# Exploring a nanobody interface with a GIY-YIG nuclease family protein

The target, a GIY-YIG nuclease family protein from FCB group bacteria, or possibly one domain of it: MYFTYILYSKTIDRYYIGYTSDLSKRLEKNNNGNSRSTRSGIPWDIVYYEEYELKTEALARERAIKKRNQESTLNA

The starting nanobody: QVQLQESGGGLVQTGGSLRLSCKASGRGFTTGLMAWSRQAPGKQREFVASIGRILGTTYYSGSVKGRFTVSRDNAKETVYLQMNDLKPEDSAVYYCAALVYSLEDGIVEFYKYWGRGTQVTVSS

Here is the predicted structure of the unmutated complex.
């Protein structure tokens, strides 16, 4: 199973969109400083996700959320 | 559309305990991240604790870590704050907050709601 997910940081009041095969490991990685794009917003929490059987589906959904300006709306 | 109602506040002696509850109500909603904040007179509202819906991950401010425990019951859309070893500096109005999402036509949006607050007073 693959996941398209949205993180929220109350520290910087920002959302981050990604995909993963393991939500728990991804959250841990984003909260222990091992990801450059999320380091400034620690701590993060997963606030939304969608499940997909195929990696390509999760990737397509991630790109669709980012492309439709939902990320900019979420972060406005 | 979503309302948050805190309860369980009151007057307690130093070293005592209280348990706060916050129930979310409305139609067609799902709470995501839920949090507790507090505000003492003349001070800025400060973060206390939060709990995620999906993984149940918790975070605490340094001033309450080890003394307070946040938990939630998703079936009841309710978050709790167990406050132990209370100190006079814990006296404040405690506010519940929730991040709620909607999904329509492939568009996901987030909304923030705050409760009215419940007073906690810790006497010496």
């Amino acid at each position: 199973m693959y996941f398209t997910y949205i993180l929220y940081s109350k520290t910087i009041d920002r959302y981050y969109i990604g995909y993963t095969s393991d939500l728990s490991k991804r959250l841990e990685k984003n909260n222990n400083g091992n990801s450059r794009s999320t380091r400034s917003g620690i701590p993060w929490d997963i606030v939304y996700y969608e499940e997909y059987e195929l990696k390509t589906e999760a990737l397509a959904r991630e790109r669709a959320i980012k492309k439709r300006n939902q990320e900019s709306t979420l972060n406005a | 559309q979503v309302q948050l109602q805190e309860s369980g506040g009151g007057l307690v002696q130093t070293g005592g305990s209280l348990r706060l509850s916050c129930k979310a109500s409305g139609r067609g909603f799902t709470t995501g991240l839920m949090a507790w904040s507090r505000q003492a007179p003349g001070k800025q509202r400060e973060f206390v604790a939060s709990i995620g819906r999906i993984l149940g991950t918790t975070y605490y401010s340094g001033s309450v870590k080890g003394r307070f425990t946040v938990s939630r019951d998703n079936a009841k859309e309710t978050v709790y704050l167990q406050m132990n070893d209370l100190k006079p500096e814990d006296s404040a109005v405690y506010y519940c907050a929730a991040l709620v999402y909607s999904l329509e036509d492939g568009i996901v949006e987030f909304y923030k709601y705050w409760g009215r607050g419940t007073q906690v007073t810790v006497s010496s």

Every structure and binding outcome here comes from computer prediction, not laboratory measurement. Numbering is sequential along each chain, following no antibody scheme.

The site centres on the target's strands. The binder's CDR2 loop lies against target Ile46 to Tyr49 and nearby Leu27, while CDR1 touches target Tyr8 and Asp45. CDR3 covers a largely nonpolar patch that includes target Ile6, Tyr15, Val47 and Tyr48. Each round mutates the binder and is compared with the reference, the best design so far.

## CDR1 and CDR3 on the target's strands

Q: Do tyrosine in place of Leu33, glutamate in place of Leu103 and tryptophan in place of Lys112 strengthen or weaken the complex?

A: They weaken the predicted complex greatly. In the reference, Leu33 and Lys112 both rest on target Tyr8, and Lys112 forms a salt bridge with target Asp13. Tryptophan cannot supply that charge, but the variant has no reliable pose, and any of the three could be responsible.

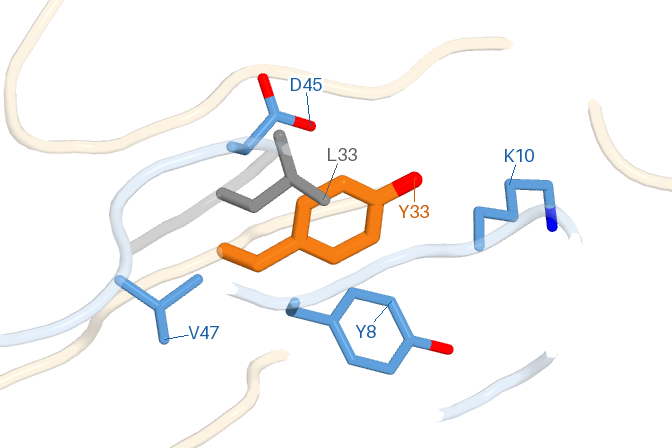
Tyrosine (orange) in place of Leu33 (gray), with target Tyr8, Lys10, Asp45 and Val47 (blue). Only one of the repeated predictions is pictured each time, with dashes for its possible hydrogen bonds; the description keeps to bonds found in a majority of the models.

Q: What is the impact of serine in place of Gly52, arginine in place of Glu104 and isoleucine in place of Val108?

A: Predicted binding strength decreases sharply. Gly52 and Glu104 have little or no contact, whereas Val108 sits against target Tyr48. A longer side chain might crowd that spot, though no trustworthy structure emerges to show it.

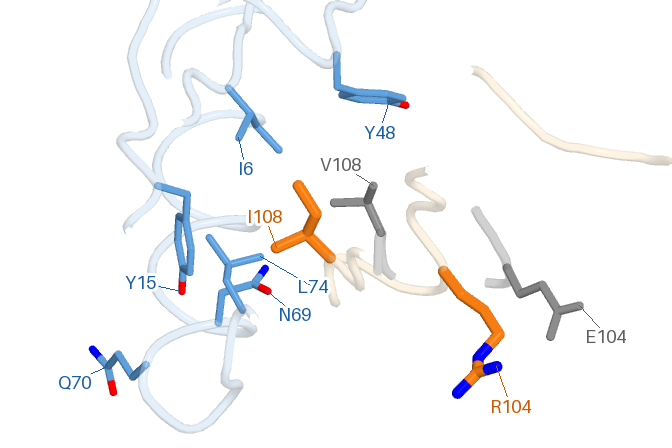
Isoleucine in place of Val108 and arginine in place of Glu104, with target Tyr48 and Gln70.

Q: Verdict on tyrosine in place of Phe110?

A: Highly detrimental, by prediction. Phe110 nestles among target Ile6, Tyr15, Val47, Tyr48 and Leu74, and the variant cannot be placed with confidence. Tyrosine adds only a hydroxyl, so this patch probably lacks either room or a hydrogen-bond partner for it.

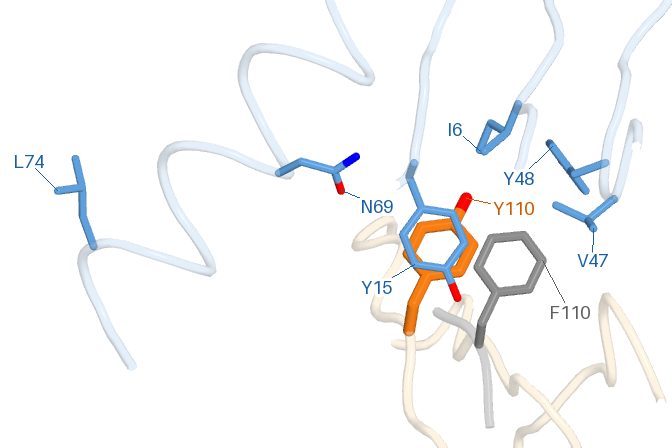
Tyrosine in place of Phe110, with target Ile6, Tyr15, Val47 and Leu74.

Q: Does the binder gain or lose affinity with serine in place of Gly32?

A: It gains predicted affinity and becomes the reference. Glycine makes no lasting contact, while serine touches target Val47 and hydrogen bonds to its backbone. A small polar side chain seems well suited to an exposed stretch of strand.

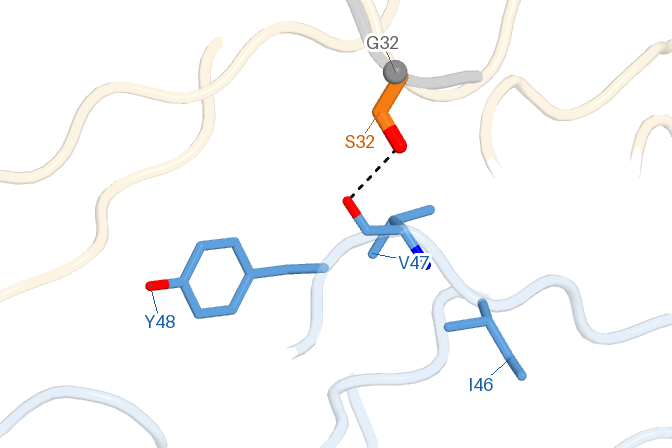
Serine in place of Gly32, with target Ile46, Val47 and Tyr48.

Q: With isoleucine in place of Phe110, does the binder hold on any differently?

A: Yes, its modelled hold loosens. Isoleucine still meets target Ile6 and Tyr15 but loses Val47, Tyr48 and Leu74. Being nonpolar is apparently not enough: spanning this patch seems to take the ring's breadth.

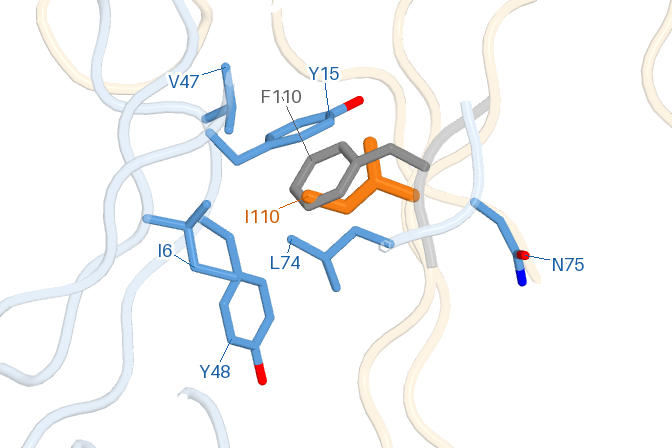
Isoleucine in place of Phe110, with target Ile6, Tyr15, Val47 and Leu74.

## CDR2 and the strand from target Ile46 to Glu50

Q: How do leucine in place of Ile54, tryptophan in place of Tyr101 and alanine in place of Phe110 affect recognition?

A: Predicted recognition suffers badly, leaving no dependable pose. In the reference, Ile54 lies along target Ile46 to Tyr49 and Tyr101 against target Tyr48. Losing the Phe110 ring is a plausible cause, given the earlier rounds, but it is not isolated here.

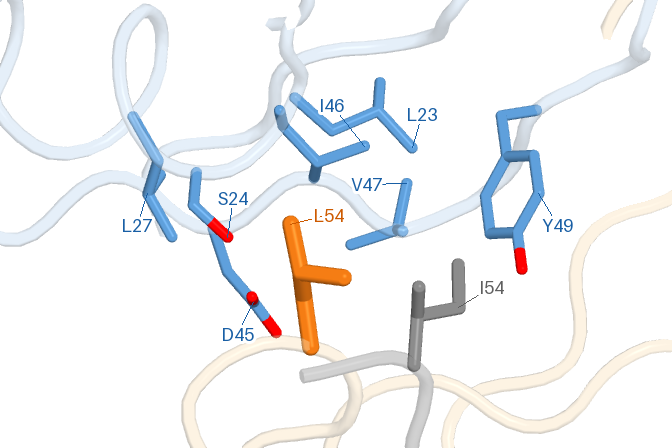
Leucine in place of Ile54, with target Ile46, Val47 and Tyr49.

Q: Does tryptophan in place of Ile54 strengthen or weaken the complex?

A: Neither, in the prediction, so the reference keeps Ile54. Tryptophan covers the same target stretch, Ile46 to Tyr49. The position seems to have room for bulk without rewarding it.

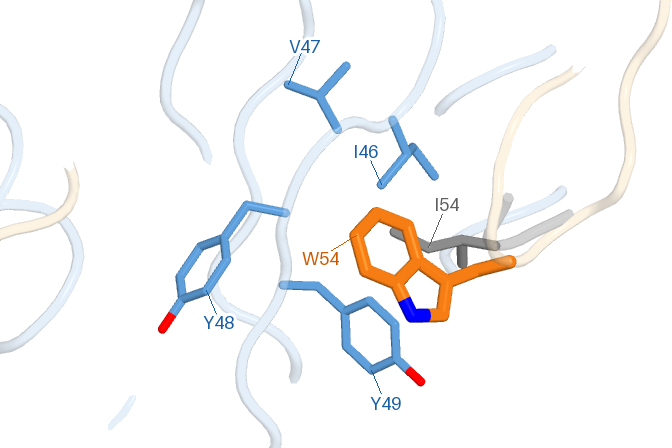
Tryptophan in place of Ile54, with target Ile46 to Tyr49.

Q: What is the impact of serine in place of Gly52, valine in place of Ile54 and arginine in place of Leu103?

A: Predicted binding strength increases, and all three join Ser32 in the reference. Ser52 settles against target Asp45, which glycine only grazes. Val54 keeps target Ile46 and Tyr49 but gives up Val47 and Tyr48. Where leucine hardly makes contact, Arg103 forms a salt bridge with target Glu50, despite the positive target Arg61 nearby. The new contacts may outweigh the lost packing, but no single mutation can be credited.

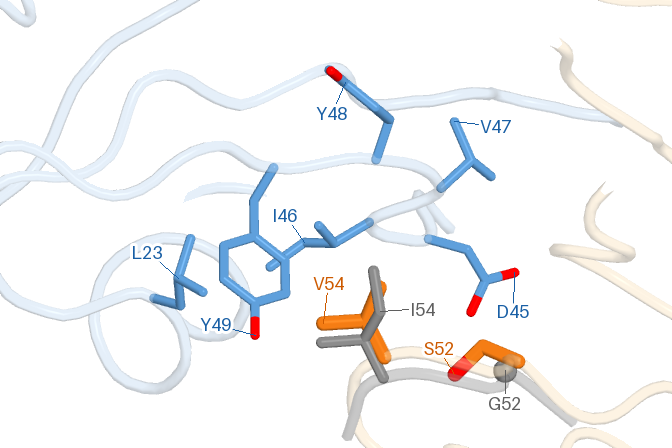
Valine in place of Ile54 and serine in place of Gly52, with target Asp45, Ile46 and Tyr49.

## Around target Val47 and Tyr8

Q: Verdict on lysine in place of Ser32, asparagine in place of Leu55 and histidine in place of Tyr101?

A: Severely detrimental to computed binding, with no convincing pose. The mutations replace the serine bonded to target Val47, the leucine against target Leu27 and the tyrosine against target Tyr48. A long charged chain and less nonpolar surface could both hurt.

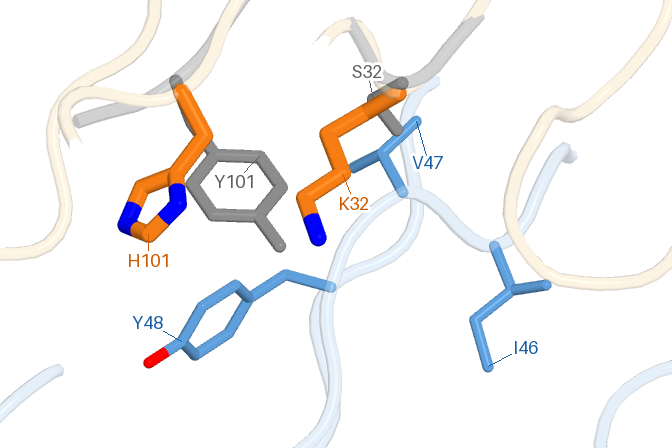
Lysine in place of Ser32 and histidine in place of Tyr101, with target Ile46 to Tyr48.

Q: Does the binder gain or lose affinity with valine in place of Ser32?

A: It loses much of its predicted affinity. Valine still touches target Val47 but lacks a hydroxyl, and the hydrogen bond disappears. Leu33 also leaves target Asp45, and binder Tyr59 loses its bond to the backbone of target Trp44, suggesting a wider shift.

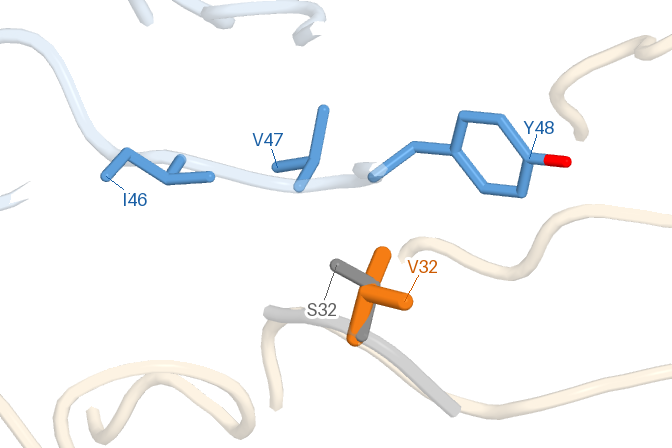
Valine in place of Ser32, with target Ile46 to Tyr48.

Q: With methionine in place of Leu99, does the binder hold on any differently?

A: Yes, its predicted hold is far weaker. Both residues contact target Tyr8, Tyr15 and Val47. Elsewhere, Leu33 parts from target Tyr8, while Arg103 gains a hydrogen bond to target Tyr48. These small changes do not explain so large a loss.

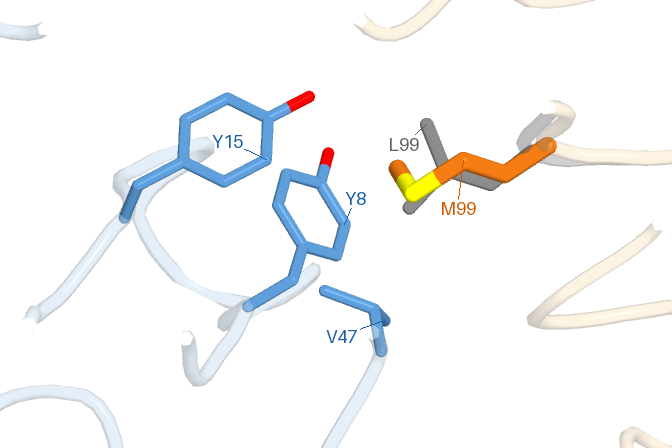
Methionine in place of Leu99, with target Tyr8, Tyr15 and Val47.

Q: What happens to recognition with alanine in place of Arg103, glutamine in place of Val108 and leucine in place of Phe110?

A: Modelled recognition suffers greatly, and the binder's position becomes uncertain. Alanine cannot bridge to target Glu50, glutamine is polar where valine meets target Tyr48, and leucine lacks phenylalanine's reach. Each may contribute.

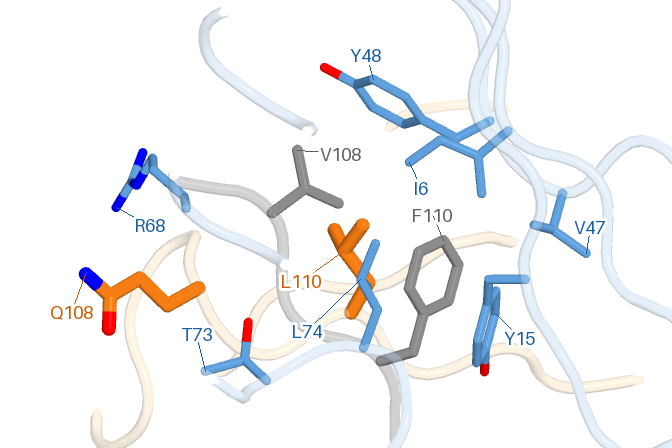
Leucine in place of Phe110 and glutamine in place of Val108, with target Ile6, Tyr15 and Tyr48.

Q: Does phenylalanine in place of Leu33 strengthen or weaken the complex?

A: It markedly weakens the predicted complex. The ring keeps target Tyr8 but loses Asp45, and binder Tyr59 no longer bonds to target Trp44. New links, from binder Arg103 to target Tyr48 and binder Glu109 to target Arg68, fail to compensate. The extra bulk may reseat the binder.

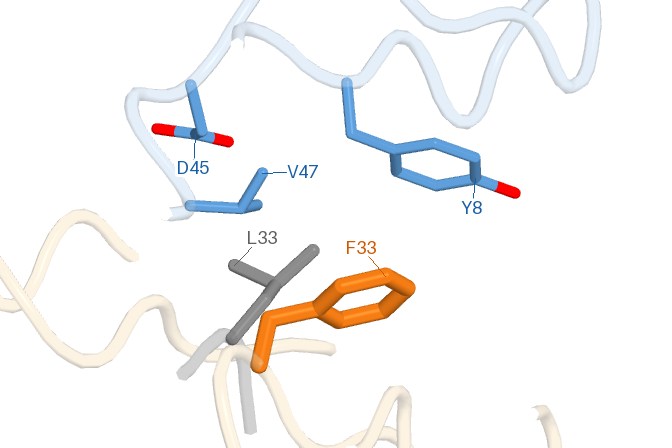
Phenylalanine in place of Leu33, with target Tyr8, Asp45 and Val47.

## The rim and the surface around target Tyr48

Q: What is the impact of lysine in place of Thr57, valine in place of Tyr59 and tyrosine in place of Ile107?

A: Computed binding strength decreases. Lys57, like threonine, only skims the target. Tyr107 keeps target Arg68 and adds a hydrogen bond to target Ser72, while the backbone of binder Asp105 bonds to that arginine. However, Val59 loses both target Pro43 and the bond to Trp44, and Leu33 slips off target Tyr8. These losses appear to outweigh the gains.

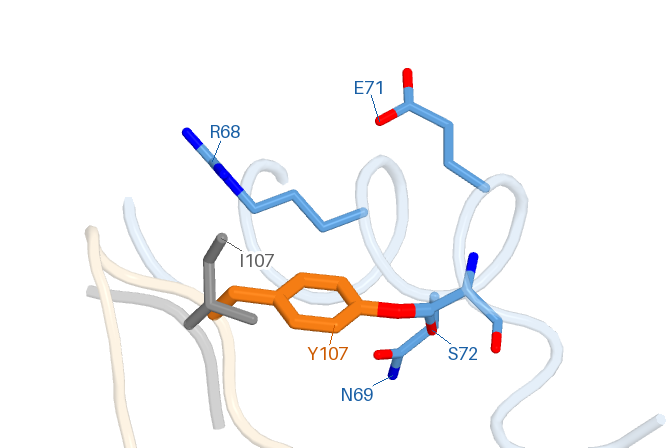
Tyrosine in place of Ile107, with target Arg68 and Ser72.

Q: Verdict on histidine in place of Val108?

A: Very detrimental to predicted binding. Valine offers a compact nonpolar surface to target Tyr48. A larger, polar ring probably fits poorly there, though the variant yields no reliable structure to inspect.

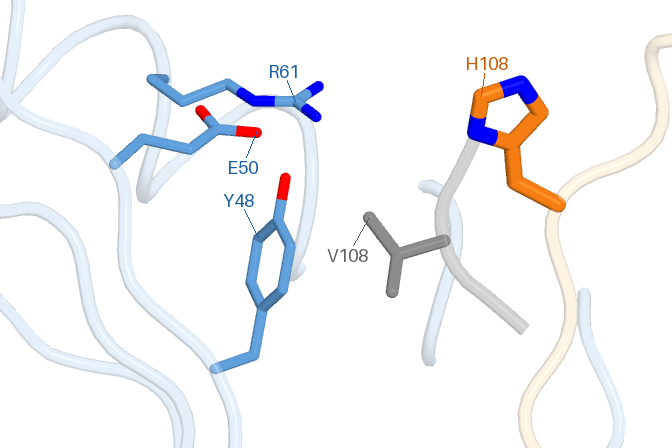
Histidine in place of Val108, overlaid on the reference pose, with target Tyr48, Glu50 and Arg61.

Q: Is affinity gained or lost with leucine in place of Tyr101, tyrosine in place of Val108 and isoleucine in place of Lys112?

A: Predicted affinity falls steeply, and no pose is credible. Two mutations alter residues that lean on target Tyr48, and the third removes the charge paired with target Asp13. Their effects cannot be separated.

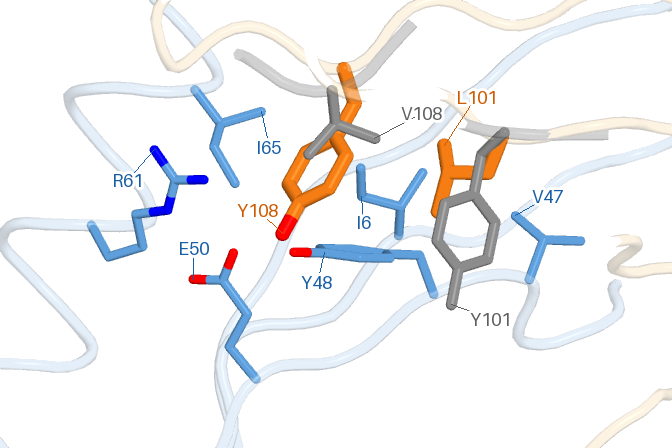
Tyrosine in place of Val108 and leucine in place of Tyr101, overlaid on the reference pose, with target Val47 and Tyr48.

Q: With tryptophan in place of Ser32, tyrosine in place of Leu33 and asparagine in place of Val108, does the binder hold on differently?

A: Yes, it is predicted to hold far less well, with no settled placement. Large rings may crowd CDR1 against target Tyr8 and Val47, while asparagine brings polarity to target Tyr48. All three positions have already proved sensitive to single mutations.

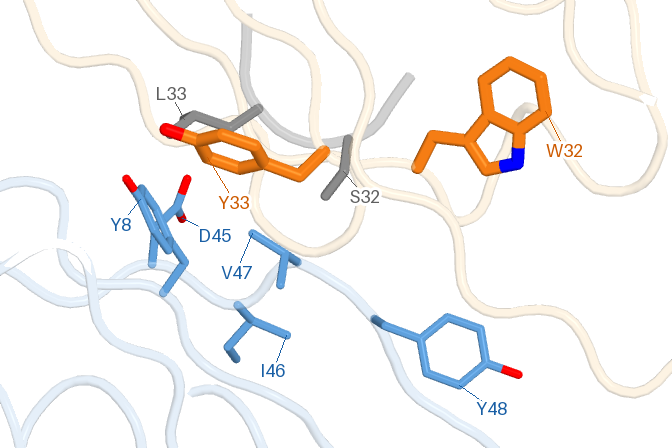
Tyrosine in place of Leu33 and tryptophan in place of Ser32, with target Tyr8, Asp45 and Val47.

Q: How does recognition respond to threonine in place of Gly28, isoleucine in place of Val54 and leucine in place of Arg103?

A: Predicted recognition suffers. Position 28 makes no steady contact either way. Ile54 regains target Val47 and Tyr48, but Leu103 forfeits the salt bridge to target Glu50. This supports a useful role for that bridge without isolating it.

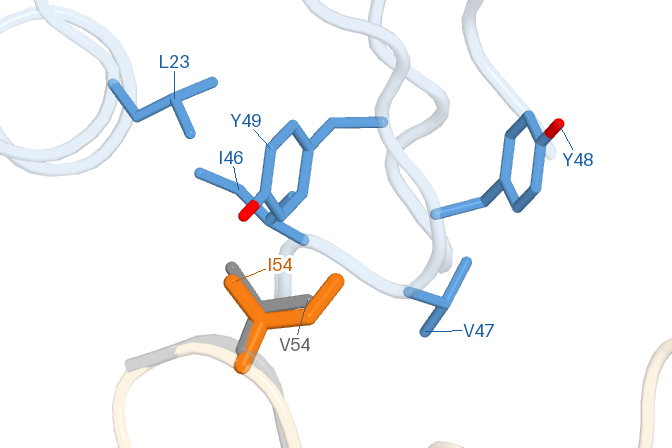
Isoleucine in place of Val54, with target Leu23 and Ile46 to Tyr49.

Q: Do valine in place of Thr57, arginine in place of Tyr101 and leucine in place of Ile107 strengthen or weaken the complex?

A: They greatly weaken the computed complex, leaving its arrangement unclear. In the reference, Thr57 is peripheral, Tyr101 meets target Tyr48 and Ile107 meets target Arg68. Trading an aromatic ring for a charge is one possible cause.

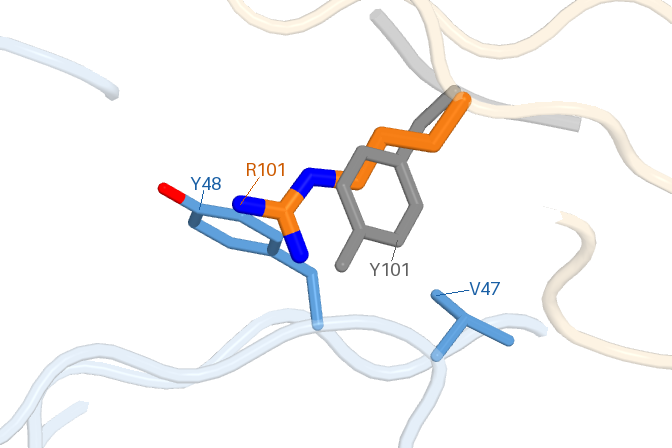
Arginine in place of Tyr101, overlaid on the reference pose, with target Val47 and Tyr48.

## The whole interface

The best design has serine in place of both Gly32 and Gly52, valine in place of Ile54 and arginine in place of Leu103. Its predicted binding is far better than the starting nanobody's, with moderate confidence in the modelled interface.

Its sequence: QVQLQESGGGLVQTGGSLRLSCKASGRGFTTSLMAWSRQAPGKQREFVASISRVLGTTYYSGSVKGRFTVSRDNAKETVYLQMNDLKPEDSAVYYCAALVYSREDGIVEFYKYWGRGTQVTVSS

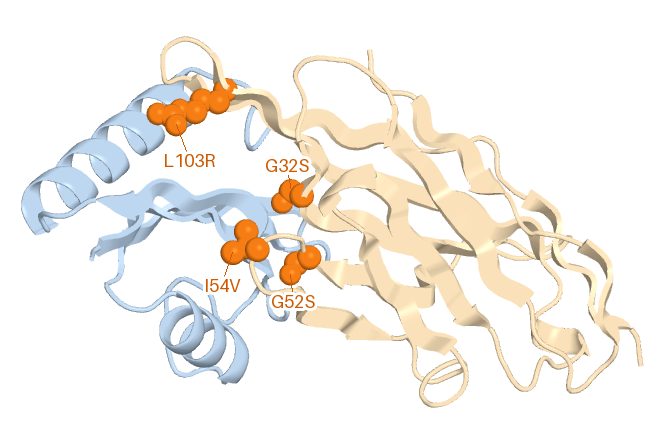
The final complex, with the target pale blue, the binder pale orange and side chains that differ from the start as orange spheres.

The predictions favor a closely fitted nonpolar centre: Phe110 across target Ile6, Tyr15, Val47 and Leu74, Leu33 and Leu99 at target Tyr8, and Tyr101 and compact Val108 against target Tyr48. Position 54 is more forgiving, accommodating valine, isoleucine or tryptophan.

Around that centre, the favored design bonds to the target's backbone through Ser32 and Tyr59, and pairs Lys112 with target Asp13 and Arg103 with target Glu50. Only Ser32 is shown to help on its own; Ser52, Val54 and Arg103 help as a group.

The predictions argue against replacing Phe110, even with tyrosine, giving up the small hydroxyl side chain at 32, putting rings at 33 or 108, or using methionine at 99. Extra contacts at the rim do not appear to repay the loss of established ones.